# Side-chain swaps in a nanobody designed against EspC

The target was the excreted virulence factor EspC (type VII ESX, diderm) from Actinomycetes, or possibly one domain of it.

Target sequence: MDPALDALRDRLAEIVASPPDNTDELVDTLSGLAKLSNQWSEAIQALRAPTRRLVGPAAAASVSVAARRAEESFIELEITLGDALAAQPRAIRQS

Starting nanobody sequence: QVQLVESGGALVQPGGSLRLSCAASGRTDGFFSTRWYRQAPGKEREWVAYIRKNGGRTLYEDSVKGRFTISRDDARNTVYLQMNSLKPEDTAVYYCAAMEWEGDGVKLYWGQGTQVTVSS

A model of the two together, with the target as the first chain:
């Protein structure tokens, strides 16, 4: 298993077990999830052409639907993140 | 340095139309989305419209859906907001903002704003 994938699974489990309970933690978590969701969408999109070539057009269409749904998830997370940043009165101590 | 400059704000009558522009300059190839916000006097800044750089997917706040259209011209590094059927409640300073990745987080760049006034 790719060590990066192991780290990802551990981070997701941490979010589920202990969700953020302040604005700074929420922004951090949303940023990470948005980045993951974008990369997830891009990875699925990259599979469309090889799936069409190696499996067939029906399978590639299913991959396209999956990519669209992943993109939609990213966009919603990104809108939420942008709203949080736009409304934030600003952290007293910016990192 | 990244700069966003809005333009196109004006005084218009109810039912009128305007097109706002958000011109980006500097290192802009890292942006993955651009959005418009607006802030009416005495109110919080609110999201209005969104466009993704890759694929051009758009999203709108419910109150402007069907009346406003966001679009982009990549050759000019400019994002537009076409505003039709304007109402007095659309009166606000309109800001464009662009988002890019910054390490494991994001950074949101803001323009200076352009005033839209819808009044008889």
């Amino acid at each position: 298993m790719d060590p990066a994938l192991d780290a990802l699974r551990d981070r997701l489990a941490e979010i589920v077990a202990s969700p953020p309970d302040n604005t700074d933690e929420l922004v951090d978590t949303l940023s990470g999830l948005a980045k993951l969701s974008n990369q997830w969408s891009e990875a699925i999109q990259a599979l469309r052409a090889p799936t069409r070539r190696l499996v067939g057009p029906a399978a590639a269409a299913s991959v396209s639907v999956a990519a669209r749904r992943a993109e939609e998830s990213f966009i919603e997370l990104e809108i939420t993140l942008g709203d949080a940043l736009a409304a934030q009165p600003r952290a007293i101590r910016q990192s | 340095q990244v700069q966003l400059v809005e333009s196109g704000g004006a005084l218009v009558q109810p039912g009128g139309s305007l097109r706002l522009s958000c011109a980006a300059s500097g290192r802009t190839d890292g942006f993955f989305s651009t959005r418009w916000y607006r802030q009416a006097p005495g109110k919080e800044r609110e999201w209005v419209a969104y466009i993704r750089k890759n694929g051009g997917r758009t999203l709108y706040e419910d109150s402007v859906k069907g009346r406003f259209t966001i679009s982009r011209d990549d050759a000019r590094n400019t994002v537009y907001l076409q505003m039709n059927s304007l109402k007095p409640e659309d009166t606000a300073v309109y800001y464009c903002a662009a988002m890019e990745w910054e390490g494991d987080g994001v950074k949101l760049y803001w323009g200076q704003g352009t005033q839209v006034t819808v009044s008889s």

Every structure and outcome described here reflects a computed view of the interface rather than a laboratory measurement.

## The CDR2 face

The first mutant combined Y50V and V106A. In the binder's CDR2, Tyr50 lay against target Ile75, Glu78 and Ile79 and hydrogen-bonded to Glu78, while Val106 in CDR3 touched target Leu81. The predicted consequence for complex formation was a loss, and the starting design remained the current lead. No reliable pose emerged. Both swaps shortened a contacting side chain, so either could have been responsible.

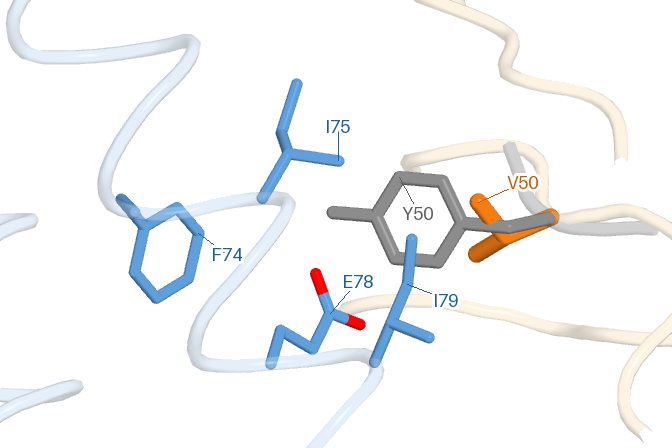
The Y50V swap beside target Phe74, Ile75, Glu78 and Ile79, with the old side chain in gray, the new one in orange and target residues in blue. Only one of the repeated predictions is pictured each time, with dashes for its possible hydrogen bonds; the text follows the consensus of the predictions, so the two can differ.

Y50F removed only the hydroxyl of binder Tyr50, its link to target Glu78, and kept the ring that met Ile75 and Ile79. Modelled binding deteriorated, and the swap was dropped. The mutant could not be placed with confidence, but so small a chemical change suggested that the hydrogen bond itself mattered.

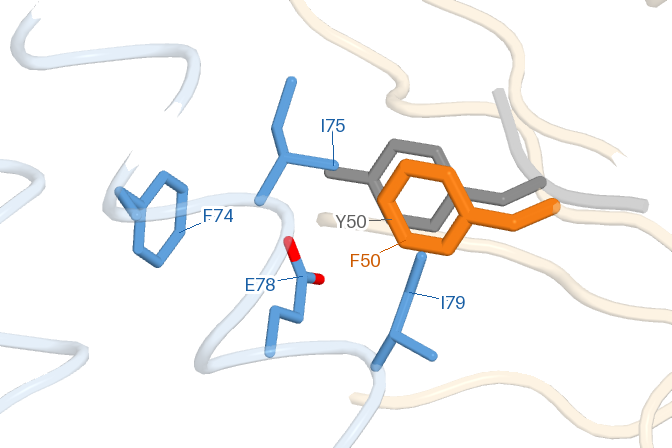
Y50F with target Phe74, Ile75, Glu78 and Ile79.

R52F and L59N were made together in CDR2. Binder Arg52 had a salt bridge to target Glu71, a hydrogen bond to Asn38 and contact with Phe74 and Ile75; binder Leu59 rested on target Ile75 and Ile79. Predicted binding was far weaker than for the current lead. No dependable complex was obtained, and the likely cost of removing the charge could not be separated from that of replacing the leucine.

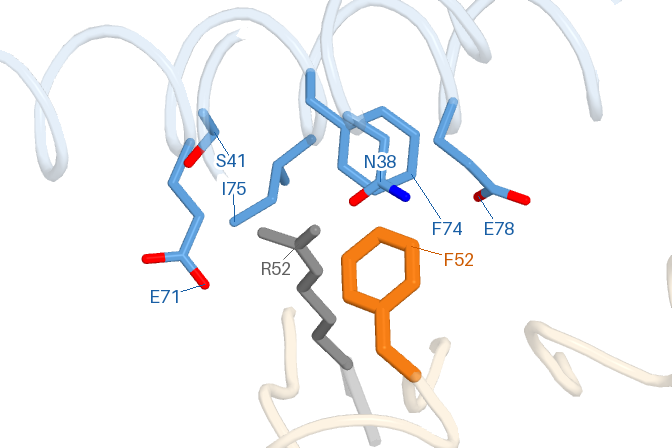
R52F among target Asn38, Ser41, Glu71, Phe74, Ile75 and Glu78.

N54K replaced a CDR2 asparagine that only grazed target Glu42 and Glu71. With this swap, the nanobody was predicted to bind more tightly, and the mutant became the current lead. Its Lys54 formed a salt bridge with target Glu42, probably because the longer, positively charged side chain could reach a carboxylate that asparagine had left almost unused.

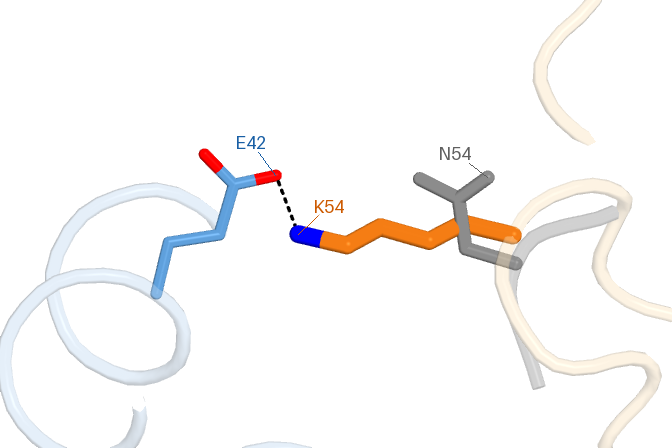
N54K and target Glu42.

## The surroundings of target Phe74 and Glu78

R52L and W101R were introduced on the Lys54 background. Binder Arg52 engaged target Asn38, Glu71 and Phe74, and Trp101 in CDR3 covered target Ala34, Lys35 and Phe74. Taken as a whole, the mutant was expected to bind less tightly than the current lead. Its pose was uncertain. Leucine could not supply the polar bonds of arginine, and a new positive charge near target Lys35 may also have been unfavorable.

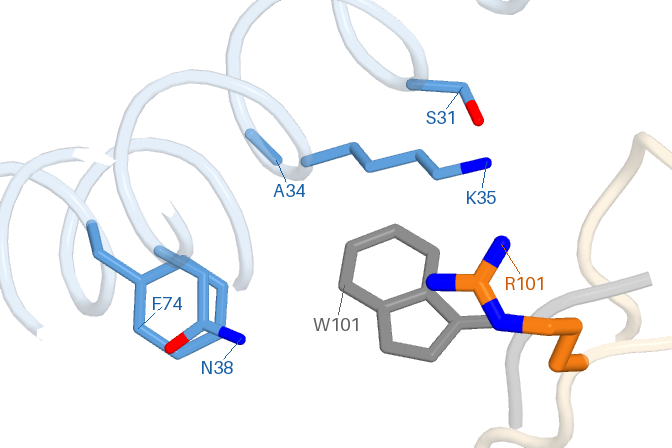
W101R with target Ser31, Ala34, Lys35, Asn38 and Phe74.

Y50V was then made alone, replacing the binder tyrosine that spanned target Ile75, Glu78 and Ile79. The computed effect on complex formation was a large loss, and no trustworthy pose was found. Valine lacks both the ring and the hydroxyl, so it presumably gave up the packing along with the hydrogen bond.

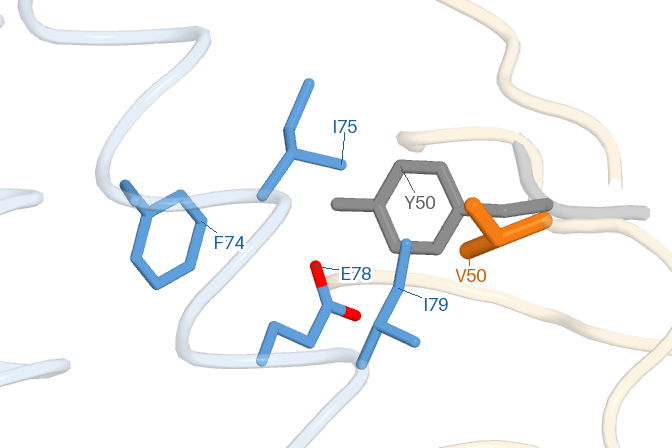
Y50V near target Phe74, Ile75, Glu78 and Ile79.

The next mutant paired Y50F with G103E. Binder Tyr50 was bonded to target Glu78, and the backbone of Gly103 in CDR3 to target Lys35. Predicted binding deteriorated sharply, leaving no convincing geometry to inspect. The drop exceeded that seen for Y50F alone, hinting that glutamate disturbed a loop shape allowed by glycine, although the two mutants had been compared with different leads.

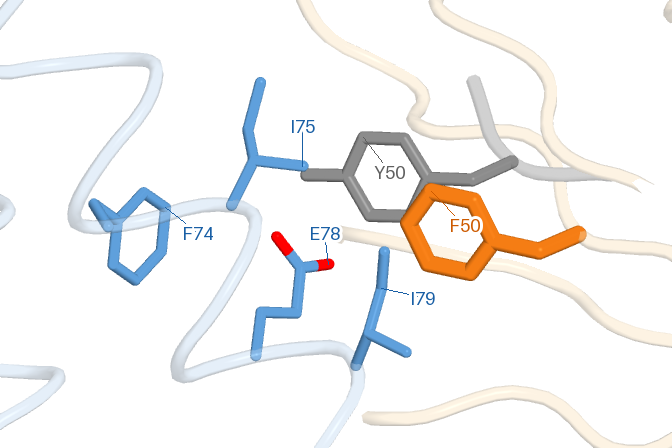
The Y50F swap facing target Phe74, Ile75, Glu78 and Ile79.

S33R and R52Q together moved an arginine from CDR2 to CDR1. Binder Ser33 had hydrogen-bonded to target Glu78, and binder Arg52 had held target Asn38, Glu71 and Phe74. Binding was computed to be much weaker, and the mutant had no reliable pose of its own. Arginine may have been too bulky for the serine's place, while neutral glutamine could not preserve the salt bridge to target Glu71.

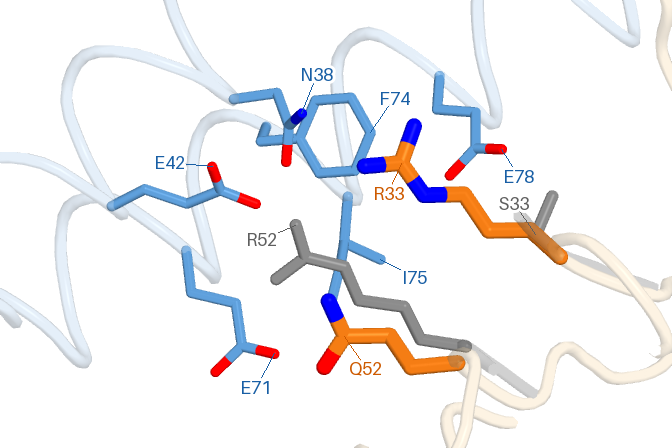
R52Q and S33R, laid onto the earlier design's pose, with target Asn38, Glu42, Glu71, Phe74, Ile75 and Glu78.

R52Q was also combined with V106F, altering the binder's partners for target Glu71 and Leu81, respectively. This nanobody was predicted to hold the target more loosely, and neither swap was kept. Its Gln52 scarcely reached target Glu71, whereas Phe106 spread over target Ser31, Ala34, Lys35 and Leu81. Binder Met99 gained target Leu85, but binder Trp101 lost target Ala34 and Phe74. The added packing apparently did not make up for the missing arginine and tryptophan contacts.

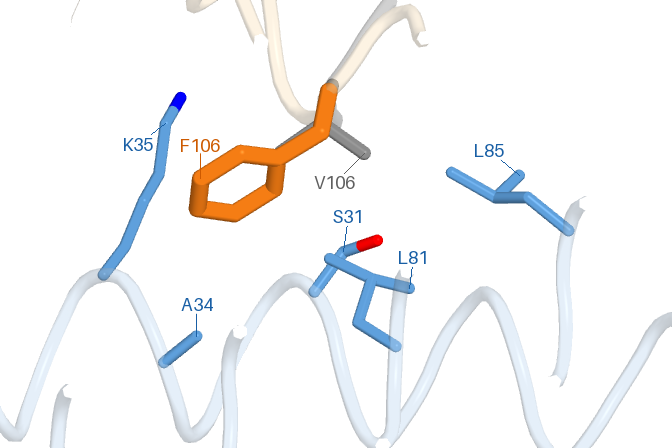
V106F with target Ser31, Ala34, Lys35, Leu81 and Leu85.

S33K placed lysine where the binder's serine hydrogen-bonded to target Glu78. Taken alone, this swap was expected to give looser binding than the current lead. The new contacts could not be established. Since both lysine and arginine had appeared here in poorer mutants, small size seemed to count for more than a charge opposite to the glutamate's.

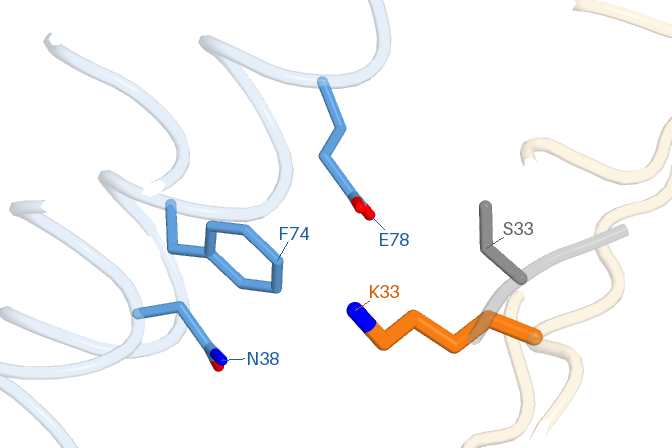
S33K beside target Asn38, Phe74 and Glu78.

Y50E put an acid in place of the binder ring that lay on target Ile75, Glu78 and Ile79. The predicted result for complex formation was a heavy loss, with no credible pose. A carboxylate would probably repel Glu78 and cover the isoleucines poorly. None of the replacements tried at this position had matched tyrosine.

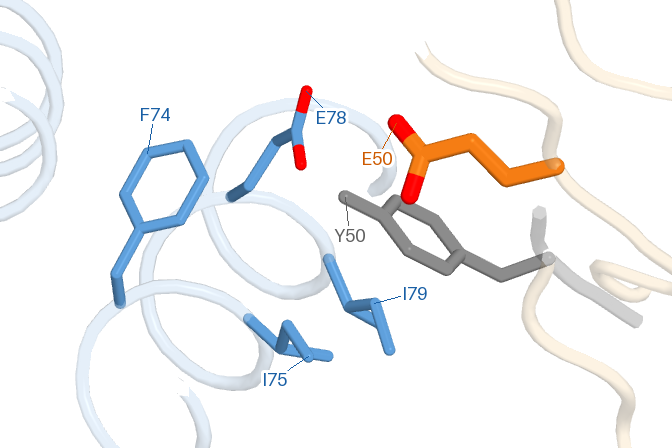
Y50E with target Phe74, Ile75, Glu78 and Ile79.

## CDR3 and the target's leucine patch

L108H changed a CDR3 leucine that sat against target Leu85. Modelled binding declined, so the current lead still carried N54K alone. Although the complex was too uncertain to interpret, the more polar histidine was plausibly a poor substitute in a contact between two leucines.

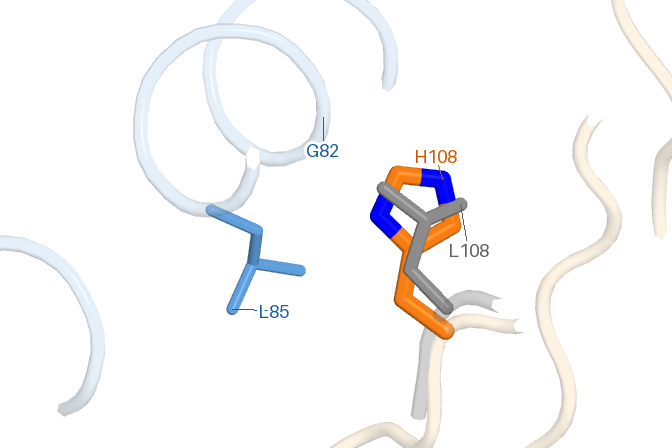
L108H near target Gly82 and Leu85.

M99I and W101Y were made together in CDR3. Binder Met99 touched target Glu78 and Leu81, and binder Trp101 lay over target Ala34, Lys35 and Phe74. Predicted binding was stronger, and both swaps entered the current lead.

The new Ile99 nestled against target Leu81 and Leu85, while Tyr101 met target Ser31, Ala34, Lys35 and Leu81 and hydrogen-bonded to Glu78. Binder Val106 gained target Ser31 and Leu85, and binder Leu108 gained target Ala86. Some contacts disappeared, including the backbone bond from binder Gly103 to target Lys35. A further bond to Glu78 and fuller coverage of the target's leucines could explain the gain, but neither swap was tested separately.

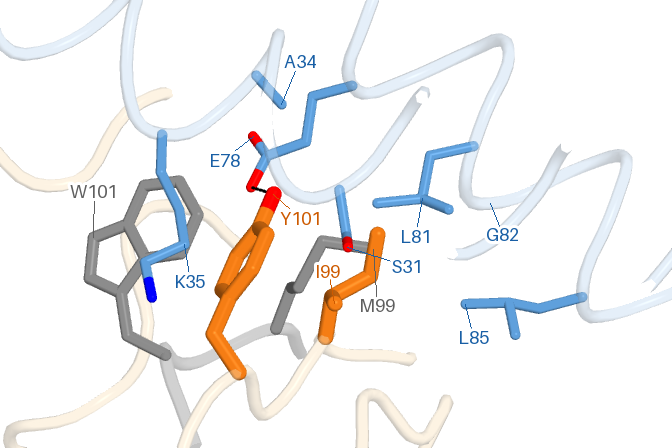
W101Y and M99I with target Ser31, Ala34, Lys35, Glu78, Leu81, Gly82 and Leu85.

F32R and V106L followed. Phe32 in the binder's CDR1 leaned on target Phe74, and binder Val106 now touched target Ser31 and Leu85. The resulting nanobody was predicted to bind more loosely and was set aside. Its Arg32 only brushed target Asn38, Leu106 contacted target Leu81 and Leu85, and Tyr101 lost target Ser31 and Ala34. The arginine's lack of a firm partner or the leucine's extra bulk may have contributed.

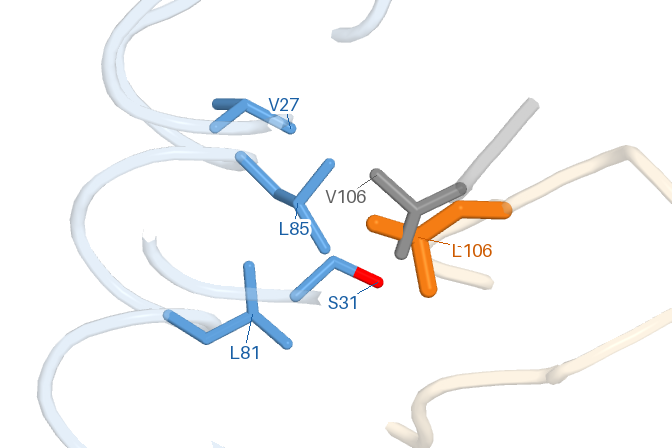
V106L with target Val27, Ser31, Leu81 and Leu85.

## Positions across the three loops

D29S removed a charge from a CDR1 position that had no lasting contact with the target. On its own, this mutant was expected to bind about as tightly as the current lead, and it was not adopted. Binder Ser29 also found no steady partner, which probably explained the indifference.

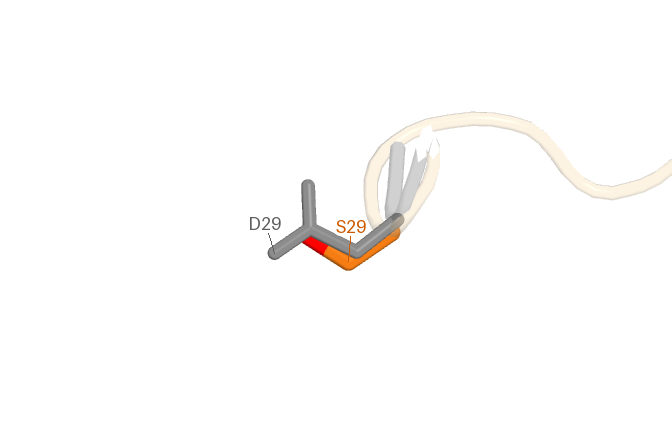
D29S, with no target residue close enough to be drawn.

F32S and L59R replaced two hydrophobic binder residues, Phe32 against target Phe74 and Leu59 against target Ile75. The computed consequence for complex formation was a gain, and this mutant became the current lead.

Binder Ser32 hydrogen-bonded to target Glu78, and Arg59 formed a salt bridge with target Glu76 while lying along Ile79. The bond from binder Gly103 to target Lys35 returned, as did contact between binder Val106 and target Leu81. Binder Arg52 lost its packing against target Glu71, though not its salt bridge, and binder Tyr101 lost target Ser31 and Ala34. The new polar bonds probably outweighed the packing given up, although the share of each swap remained unknown.

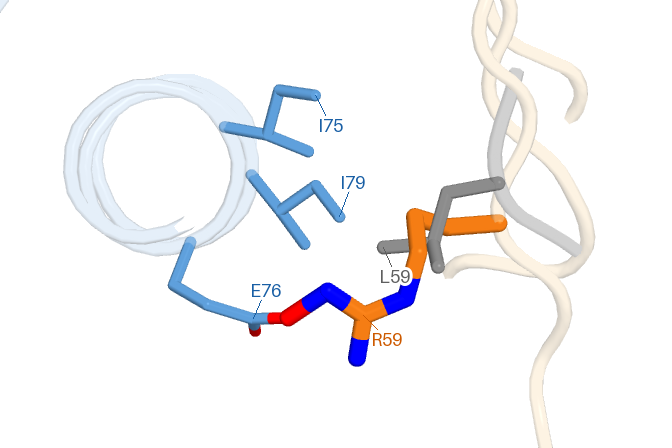
L59R with target Ile75, Glu76 and Ile79.

I99V and L108V each shortened a CDR3 side chain. Binder Ile99 had contacted target Leu81 and Leu85, and binder Leu108 had contacted target Leu85 and Ala86. Predicted binding worsened, and the current lead was retained. Val99 merely skimmed target Glu78, and Val108 kept only target Leu85. The valines seemed too short to cover this hydrophobic patch, and a new hydrogen bond from binder Arg35 to the backbone of target Glu78 did not compensate.

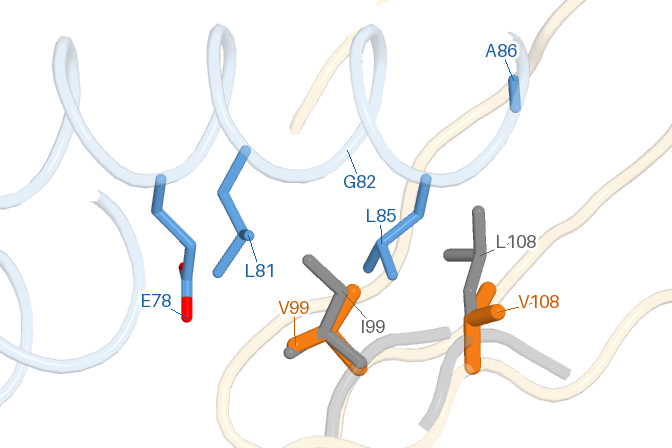
L108V and I99V with target Glu78, Leu81, Gly82, Leu85 and Ala86.

G105D added an acid at a CDR3 glycine in only marginal contact with target Ser31 and Lys35. Computed binding was essentially the same, and the swap was not carried forward. Binder Asp105 hardly touched target Lys35, suggesting that a nearby opposite charge offered little unless a salt bridge actually formed.

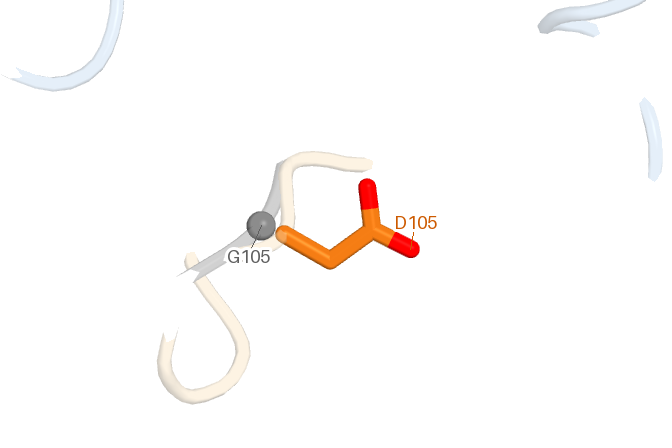
G105D, with no target residue near enough to be shown.

## The interface as a whole

The best design overall carried F32S, N54K, L59R, M99I and W101Y. It was predicted to bind far better than the starting nanobody, and its interface was modelled with moderate confidence.

Final nanobody sequence: QVQLVESGGALVQPGGSLRLSCAASGRTDGFSSTRWYRQAPGKEREWVAYIRKKGGRTRYEDSVKGRFTISRDDARNTVYLQMNSLKPEDTAVYYCAAIEYEGDGVKLYWGQGTQVTVSS

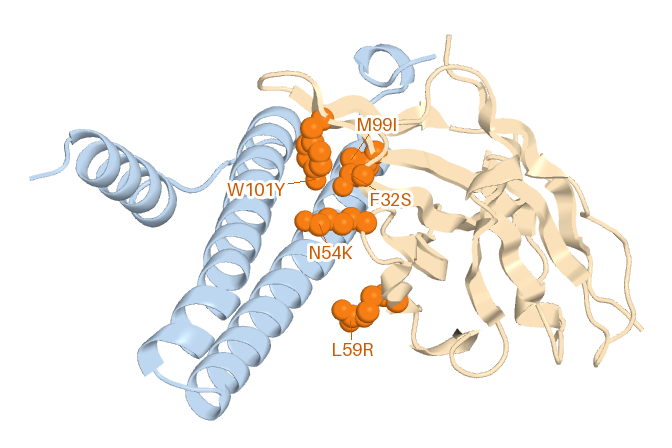
The whole final complex, with the target in pale blue, the binder in pale orange and side chains that differ from the start as orange spheres.

The predictions favored a binder that surrounded Glu78, on the target's helical surface, with hydrogen-bond donors. Binder Ser32, Ser33, Tyr50 and Tyr101 all bonded to it, and Arg35 supplied a salt bridge. The evidence was clearest for tyrosine at position 50, where even phenylalanine fell short, and for serine over a long basic residue at position 33.

Around this center, the predictions favored long, positively charged CDR2 side chains that reached the target's glutamates: Lys54 for Glu42, Arg52 and Arg57 for Glu71, and Arg59 for Glu76. Only the benefit of Lys54 was isolated, although every mutant lacking Arg52 fared worse. Target Leu81, Leu85 and Ala86 were best served by the aliphatic set of binder Ile99, Val106 and Leu108. The framework residues Tyr37, Trp47 and Trp110 also made contact but were never varied.

The predictions argued against an acid or a small side chain at binder position 50, histidine at 108, and shortening positions 99 and 108 together. Larger residues at 106 appeared only in poorer double mutants, and charge changes at the peripheral positions 29 and 105 made no clear difference. Overall, they favored hydroxyl groups around target Glu78, basic residues within reach of the outlying glutamates, and well-fitted hydrophobic side chains over the leucine patch.